User: The target is a PilZ domain-containing protein from Desulfocurvibacter africanus: MVVGKERRRAYRISVPELRVRVAGYEYDFKAWDLSILGIGFMYGANPFRLAQILRLDLLEHSGIIVSGVDAIVSRMGAGVVGCAFLRLQASQQSAVEALVLRMQAEHIAQTGA
The starting binder is a nanobody: EVQLVESGGGLVQPGGSLRLSCAASGSTISSYPLAWYRQAPGKGRELVAGISIGGSTYYADSVKGRFTISRDNAKNTLYLQMNSLRPEDTAVYYCAFLPASPYSDPDGVYWGQGTLVTVSS

Co-folded model of the target and the binder:
Amino acid sequence: MVVGKERRRAYRISVPELRVRVAGYEYDFKAWDLSILGIGFMYGANPFRLAQILRLDLLEHSGIIVSGVDAIVSRMGAGVVGCAFLRLQASQQSAVEALVLRMQAEHIAQTGA
Amino acid sequence: EVQLVESGGGLVQPGGSLRLSCAASGSTISSYPLAWYRQAPGKGRELVAGISIGGSTYYADSVKGRFTISRDNAKNTLYLQMNSLRPEDTAVYYCAFLPASPYSDPDGVYWGQGTLVTVSS
């Protein structure tokens, strides 16, 4: 759950169409939600623990959108691992911002709002 | 109250250019993610381009390399430069201010009334 703190800092959106590749793991995890500050993804048999540092790629059908992002596990529960991004390079920051913007804006087009 | 007024639409030949403007009043454009949408006759509304609060941009594949989104904070105006226009770009174009806070409801989107772009021989 990302209520409260995310409301004060960054827009967060559900992104079920994205996948998260974690370095050292053989399959892509289904993404849960995304903001400019972090990402949540779903797990079955969870091998992760709080404060663990991960290296992530963010993917869509067309391939890798954002590569090599360092993140720290900040939350776990209800089948979701929540991660906060660490020290993004300028290009990674721009890619995450554009991705969040695209997901937000496409959702709005679909709802007619 | 926030008001958005689009301008710059019109009739243009294929290969031509237009620059759309979206003048805002009642709020500062630098506080919002901004986007252009378009709606062709009989079609749903689609995202064309966006610019984040931080200045990062997004373009739909159909317009990438031809359209450029930009903003001028001093003039409180959002722009869409459209080059190499094609008949399939014909649509009503809308500017929008998107919600900046987490989990905003649809009432947080501000829309302009639209400006018509017709690309025809």
How does it sit?

Model: All structures and binding effects here are predictions from modelled interfaces, not measurements. Numbering runs sequentially along each chain, without an antibody scheme.

The nanobody lies along a target helix. Its CDR2 residues Ser52 and Ser56 hydrogen-bond to the target's Glu97, and Tyr58 rests against Arg102. Framework Tyr37 and Leu47 cover the target's Ala105, while Trp111 meets Ile108. In CDR3, Leu98 and Pro99 engage the helix, and Pro102 reaches the target's loop at Ala10 and Tyr11.

User: How do the binder substitutions Tyr58→Gln and Leu98→Asn together change affinity?

Model: They probably lower it sharply, and no reliable pose is predicted. In the parent, the best design so far, Tyr58 lies against the target's Arg102, and Leu98 against Gln104, Ala105 and Ile108. Polar asparagine may suit that largely nonpolar patch poorly, but the two effects can't be separated.

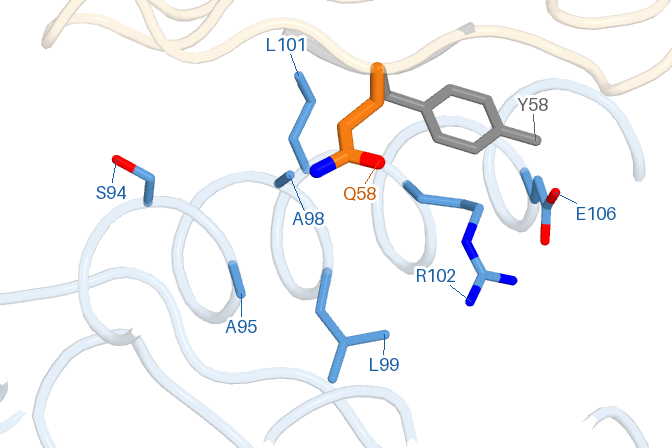
Tyr58→Gln, overlaid on the parent's pose near the target's Ala98, Leu101 and Arg102, with the old side chain gray, the new orange and target residues blue. Each close-up shows one of several predicted models, with close polar atoms joined by dashes; the text counts only contacts that most of the models share.

User: Does Ser56→Glu tend to improve or spoil binding?

Model: It is predicted to spoil it badly. Ser56 touches the target's Ser94 and hydrogen-bonds to Glu97, whereas the mutant finds no convincing pose. A longer, negative side chain beside Glu97 plausibly brings both crowding and repulsion.

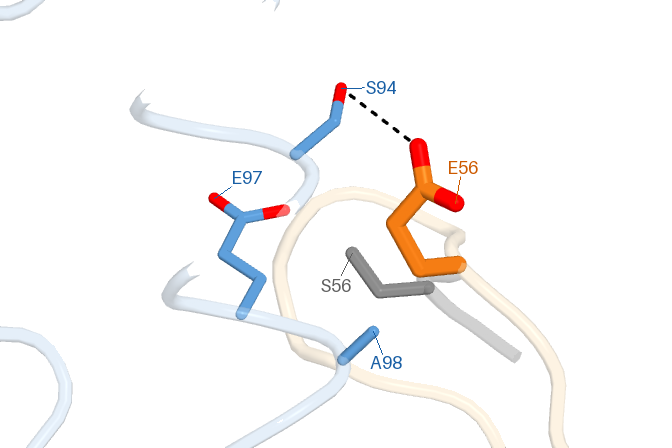
Ser56→Glu beside the target's Ser94, Glu97 and Ala98.

User: Is Gly50→Asn harmful or helpful to the complex?

Model: Neither; the prediction is roughly neutral, so the parent stays. Both residues at this CDR2 position only graze the target's Leu101. The binder shifts, losing both serine hydrogen bonds to Glu97 and Leu98's contact with Gln104. New contacts, including its Pro33 on Leu101 and Pro99 on Gln104, may compensate.

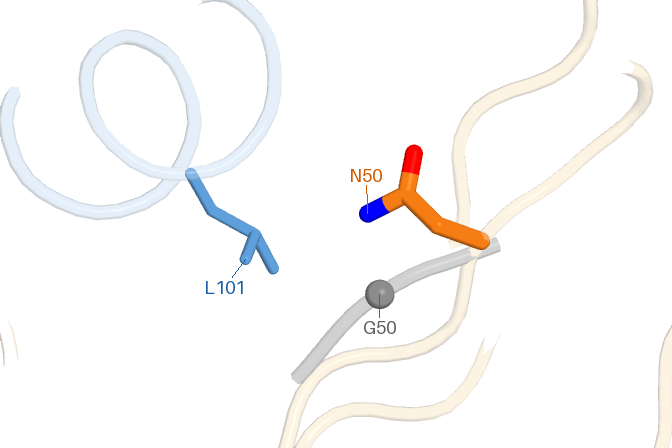
Gly50→Asn near the target's Leu101.

User: Is Ser56→Ala with Tyr103→His something I'd regret ordering?

Model: No, predicted binding improves, and this mutant becomes the parent. Ala56 gives up the hydrogen bond to the target's Glu97 but still nestles against it and Ser94, and adds Ala98. A methyl group may fit this spot well. Neither residue at CDR3 position 103 holds a steady contact, though histidine could contribute indirectly.

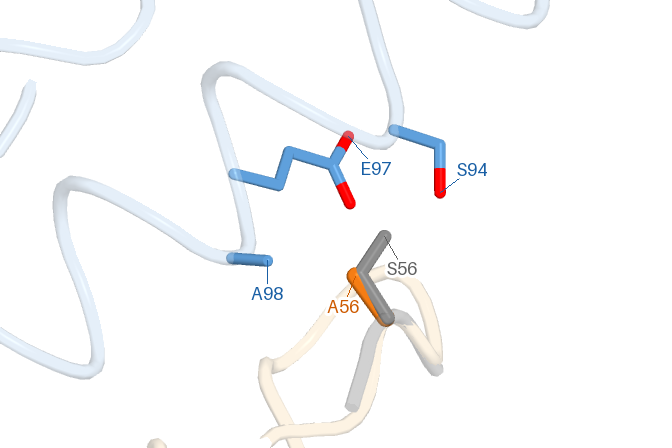
Ser56→Ala with the target's Ser94, Glu97 and Ala98.

User: What's the binding verdict on Gly55→Arg with Ser101→Glu?

Model: Indifferent: no real change is predicted, and neither is kept. Gly55 brushes the target's Glu97, but arginine makes no lasting contact despite its opposite charge. Glu101, like the serine, only skims the target's Tyr11, while the binder's Ser104 gains a contact there.

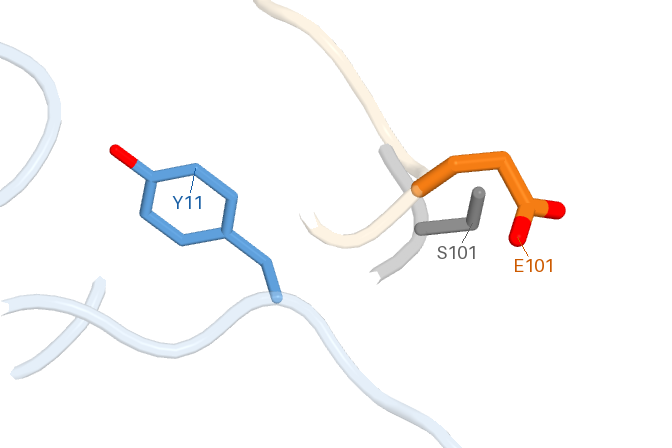
Ser101→Glu near the target's Tyr11.

User: Identify the impact of Leu98→Arg with Ser101→Asp.

Model: Predicted binding strength falls steeply, with no dependable pose. Ser101 is peripheral and accepted glutamate in the previous pair, so suspicion falls on Arg98. It would put a long, charged group where leucine meets the target's Ala105 and Ile108, although this pair doesn't isolate it.

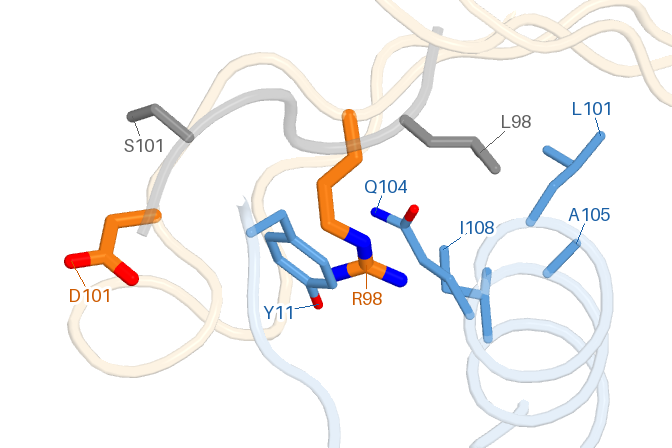
Leu98→Arg and Ser101→Asp, overlaid on the parent's pose near the target's Tyr11, Gln104, Ala105 and Ile108.

User: How does Gly50→Thr change affinity?

Model: It probably lowers it a great deal. Thr50 and the binder's Pro33 now press on the target's Leu101, but Ser52 and Ala56 lose Glu97, and Leu98 loses Gln104. Since asparagine was tolerated despite similar losses, neither these nor size fully explain it. Threonine's branching near the backbone may matter.

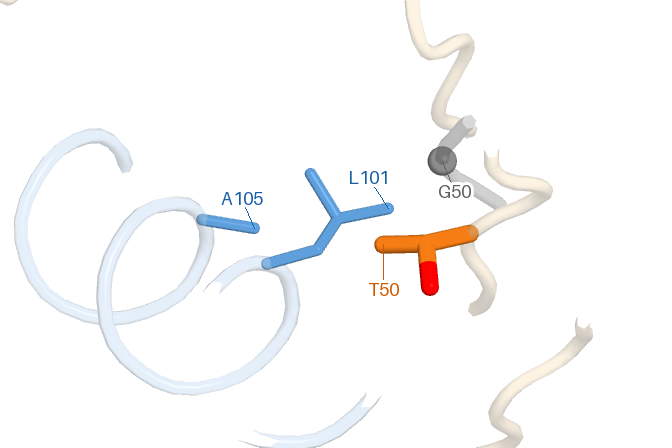
Gly50→Thr beside the target's Leu101 and Ala105.

User: Could you tell me whether Ser101→Lys tends to improve or spoil binding?

Model: It tends to improve it in the predictions, and Lys101 joins the parent. Lysine only skims the target's Tyr11, just as serine does, so the contacts don't explain the gain.

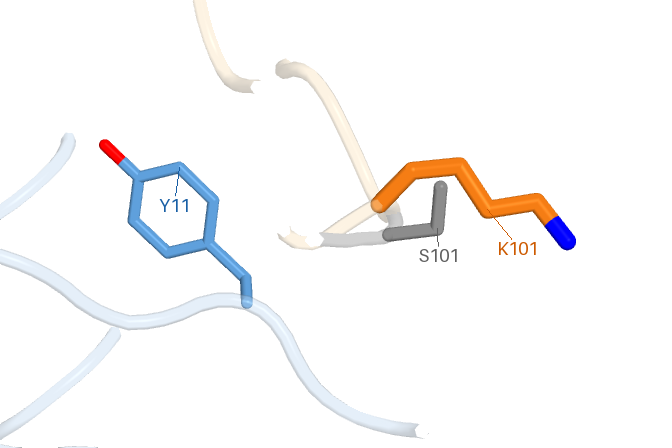
Ser101→Lys near the target's Tyr11.

User: Is Tyr58→Ala with Pro102→Asn harmful or helpful?

Model: Helpful, by prediction, and both are carried forward. In the parent, Tyr58 lies on the target's Arg102 and hydrogen-bonds to Glu106; alanine hardly reaches the helix. Meanwhile, Asn102 trades proline's contact with the target's Ala10 for Tyr11 and Arg12, and hydrogen-bonds to the Arg12 backbone. An amide suits exposed loop backbone, which could explain the gain, but neither substitution is tested alone.

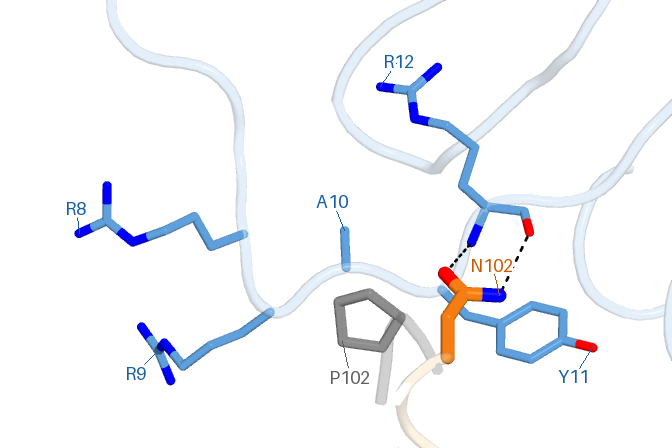
Pro102→Asn along the target's loop from Arg8 to Arg12.

User: Would I regret ordering Pro33→Phe with Thr57→Ile?

Model: Probably; predicted binding gets far worse, and no credible pose emerges. Pro33 in CDR1 lightly touches the target's Leu101 and Gln104, and Thr57 in CDR2 grazes Ala98. Phenylalanine may be too bulky there, or isoleucine may disturb CDR2.

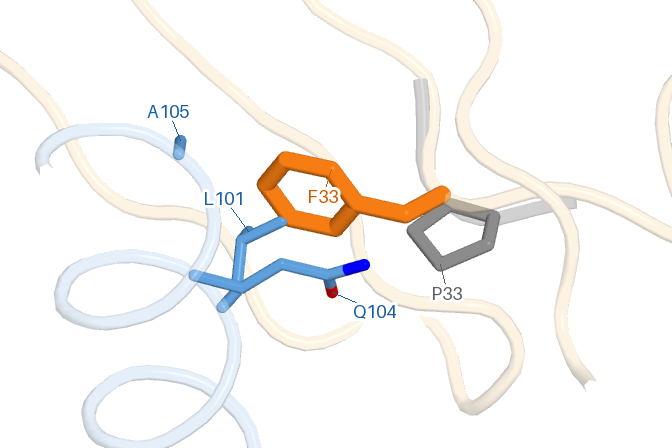
Pro33→Phe, overlaid on the parent's pose near the target's Leu101, Gln104 and Ala105.

User: What's the verdict on Leu98→Ile?

Model: Unfavorable: much weaker predicted binding, without a trustworthy pose. Isoleucine is just as large and nonpolar, but branches closer to the backbone. Leucine's fit against the target's Gln104, Ala105 and Ile108 therefore seems to depend on shape.

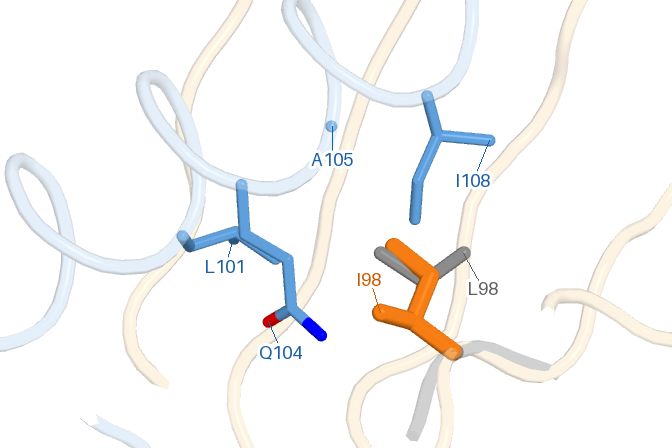
Leu98→Ile, overlaid on the parent's pose near the target's Gln104, Ala105 and Ile108.

User: Identify the impact of Ser52→Met with Asn102→Arg.

Model: Computed binding strength decreases greatly. Ser52's hydrogen bond to the target's Glu97 and Asn102's to Arg12 both disappear as the binder moves. Met52 ends up at the target's Leu50, Ala51 and Ser74, and Arg102 at Trp32, Ala78 and Val80. Replacing two short polar anchors with long side chains may dislodge it, though either could be responsible.

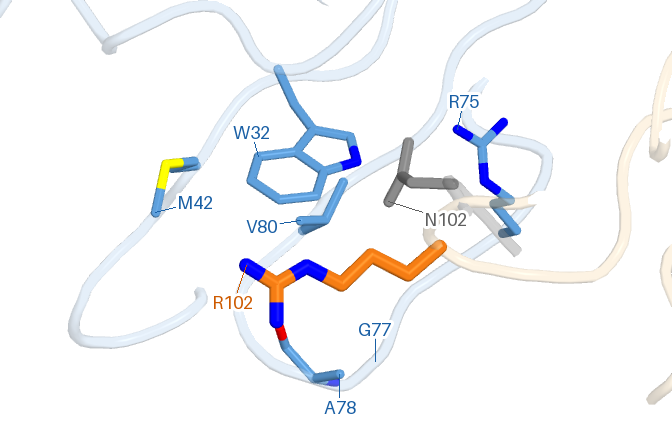
Asn102→Arg near the target's Trp32, Ala78 and Val80, with the parent overlaid on the new pose.

User: How does Pro33→Asn change affinity?

Model: It probably lowers it. Asn33 sits more firmly on the target's Leu101 than proline does and hydrogen-bonds to Gln104, but the binder's Trp111 loses Ala113. Proline's compact, rigid ring may be worth more than the added contacts.

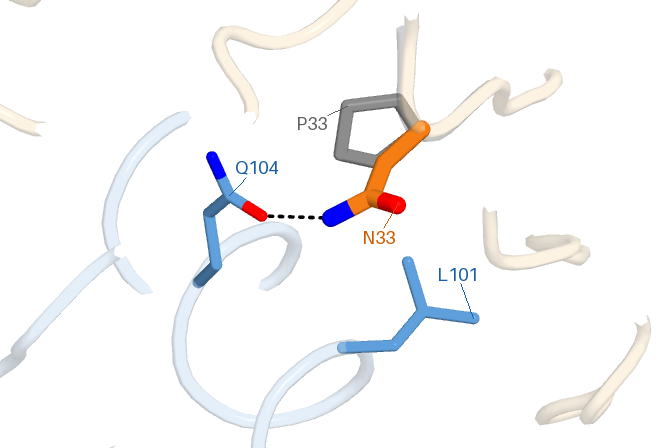
Pro33→Asn beside the target's Leu101 and Gln104.

User: Does Pro99→Asn tend to improve or spoil binding?

Model: It is expected to spoil it severely. Pro99 rests on the target's Tyr11 and hydrogen-bonds through its backbone to Gln104. Asparagine only brushes both, and the binder's Asn102 no longer lies against Arg12. The ring probably holds CDR3 in shape between the target's helix and loop.

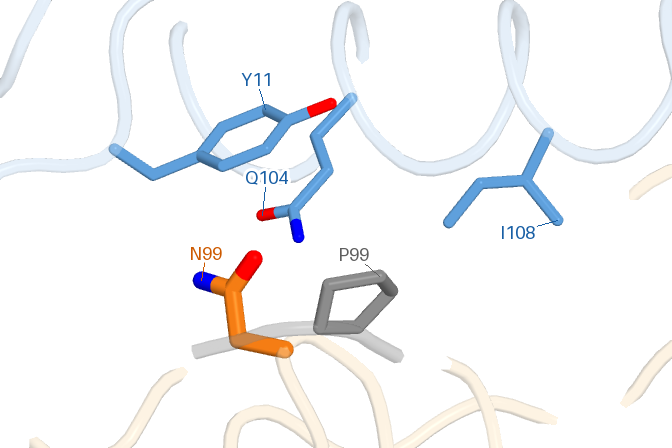
Pro99→Asn among the target's Tyr11, Gln104 and Ile108.

User: Is Gly50→Pro with Lys101→Thr harmful or helpful?

Model: Very harmful, as modelled. Pro50 gains contact with the target's Leu101 and Ala105, but Tyr37 no longer sits snugly on Ala105, Ser52 loses its bond to Glu97, and Trp111 loses Ala113. Thr101, like lysine, only grazes the target's Arg9 and Tyr11. Proline may distort the binder's backbone, though giving up the lysine could also cost something.

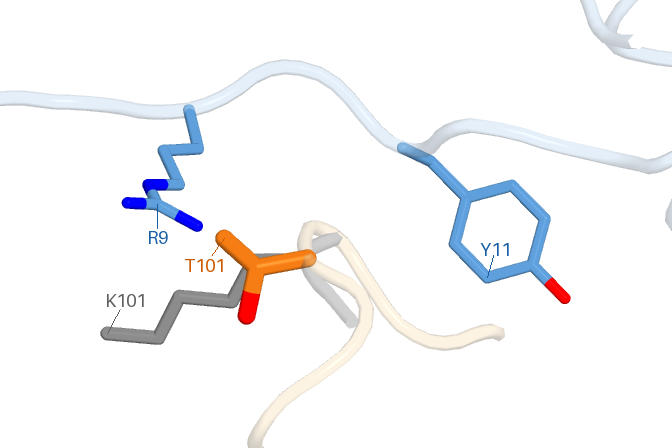
Lys101→Thr near the target's Arg9 and Tyr11.

User: Is Pro99→Ala something I'd regret ordering?

Model: Probably; predicted binding is much worse, and the mutant has no reliable pose. Alanine could in principle keep the backbone hydrogen bond to the target's Gln104, but it lacks the ring that rests on Tyr11 and stiffens CDR3. As with asparagine, that ring seems to be what is missed.

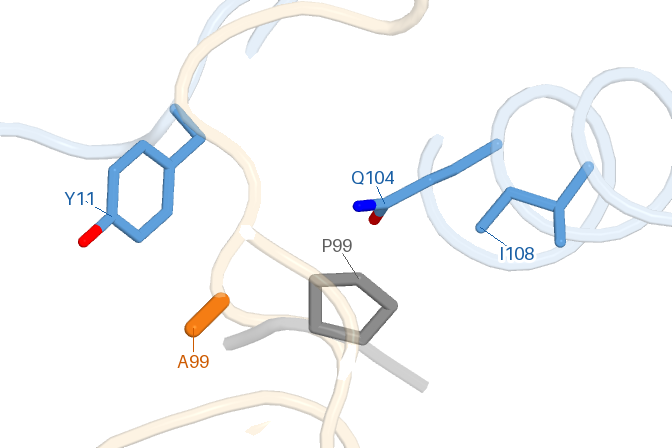
Pro99→Ala among the target's Tyr11, Gln104 and Ile108.

User: Which design comes out best, and what does this target want?

Model: The best carries Ser56→Ala, Tyr58→Ala, Ser101→Lys, Pro102→Asn and Tyr103→His: EVQLVESGGGLVQPGGSLRLSCAASGSTISSYPLAWYRQAPGKGRELVAGISIGGATAYADSVKGRFTISRDNAKNTLYLQMNSLRPEDTAVYYCAFLPAKNHSDPDGVYWGQGTLVTVSS

Its predicted binding is far better than the starting design's, though confidence in the interface is only moderate.

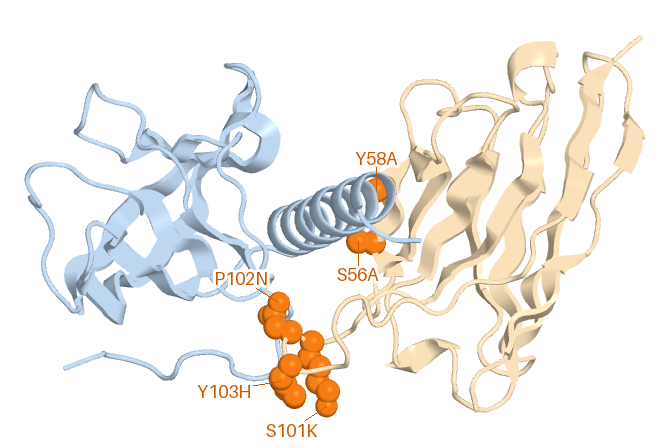
The whole final complex, with the target pale blue, the binder pale orange and side chains that differ from the start as orange spheres.

The predictions favor a close, largely nonpolar fit along the target's helix. The binder's Leu98 covers Gln104, Ala105 and Ile108, and Pro99 links Gln104 to Tyr11; neither tolerates the replacements tried. Tyr37, Leu47, Val109 and Trp111 complete the surface over the target's Ala105 to Ala113, though their importance is untested.

Near the target's Glu97, they favor small side chains, with Ser52 for a hydrogen bond and alanine at 56. At the target's loop, the best design uses Asn102 to bond with the Arg12 backbone. Tyr58 appears dispensable alongside that asparagine, and lysine is preferred at 101 for unclear reasons.

The predictions argue against glutamate at binder position 56, threonine and possibly proline at 50, and replacing Pro33. Even an added contact or hydrogen bond can come with weaker predicted binding when the existing fit is disturbed.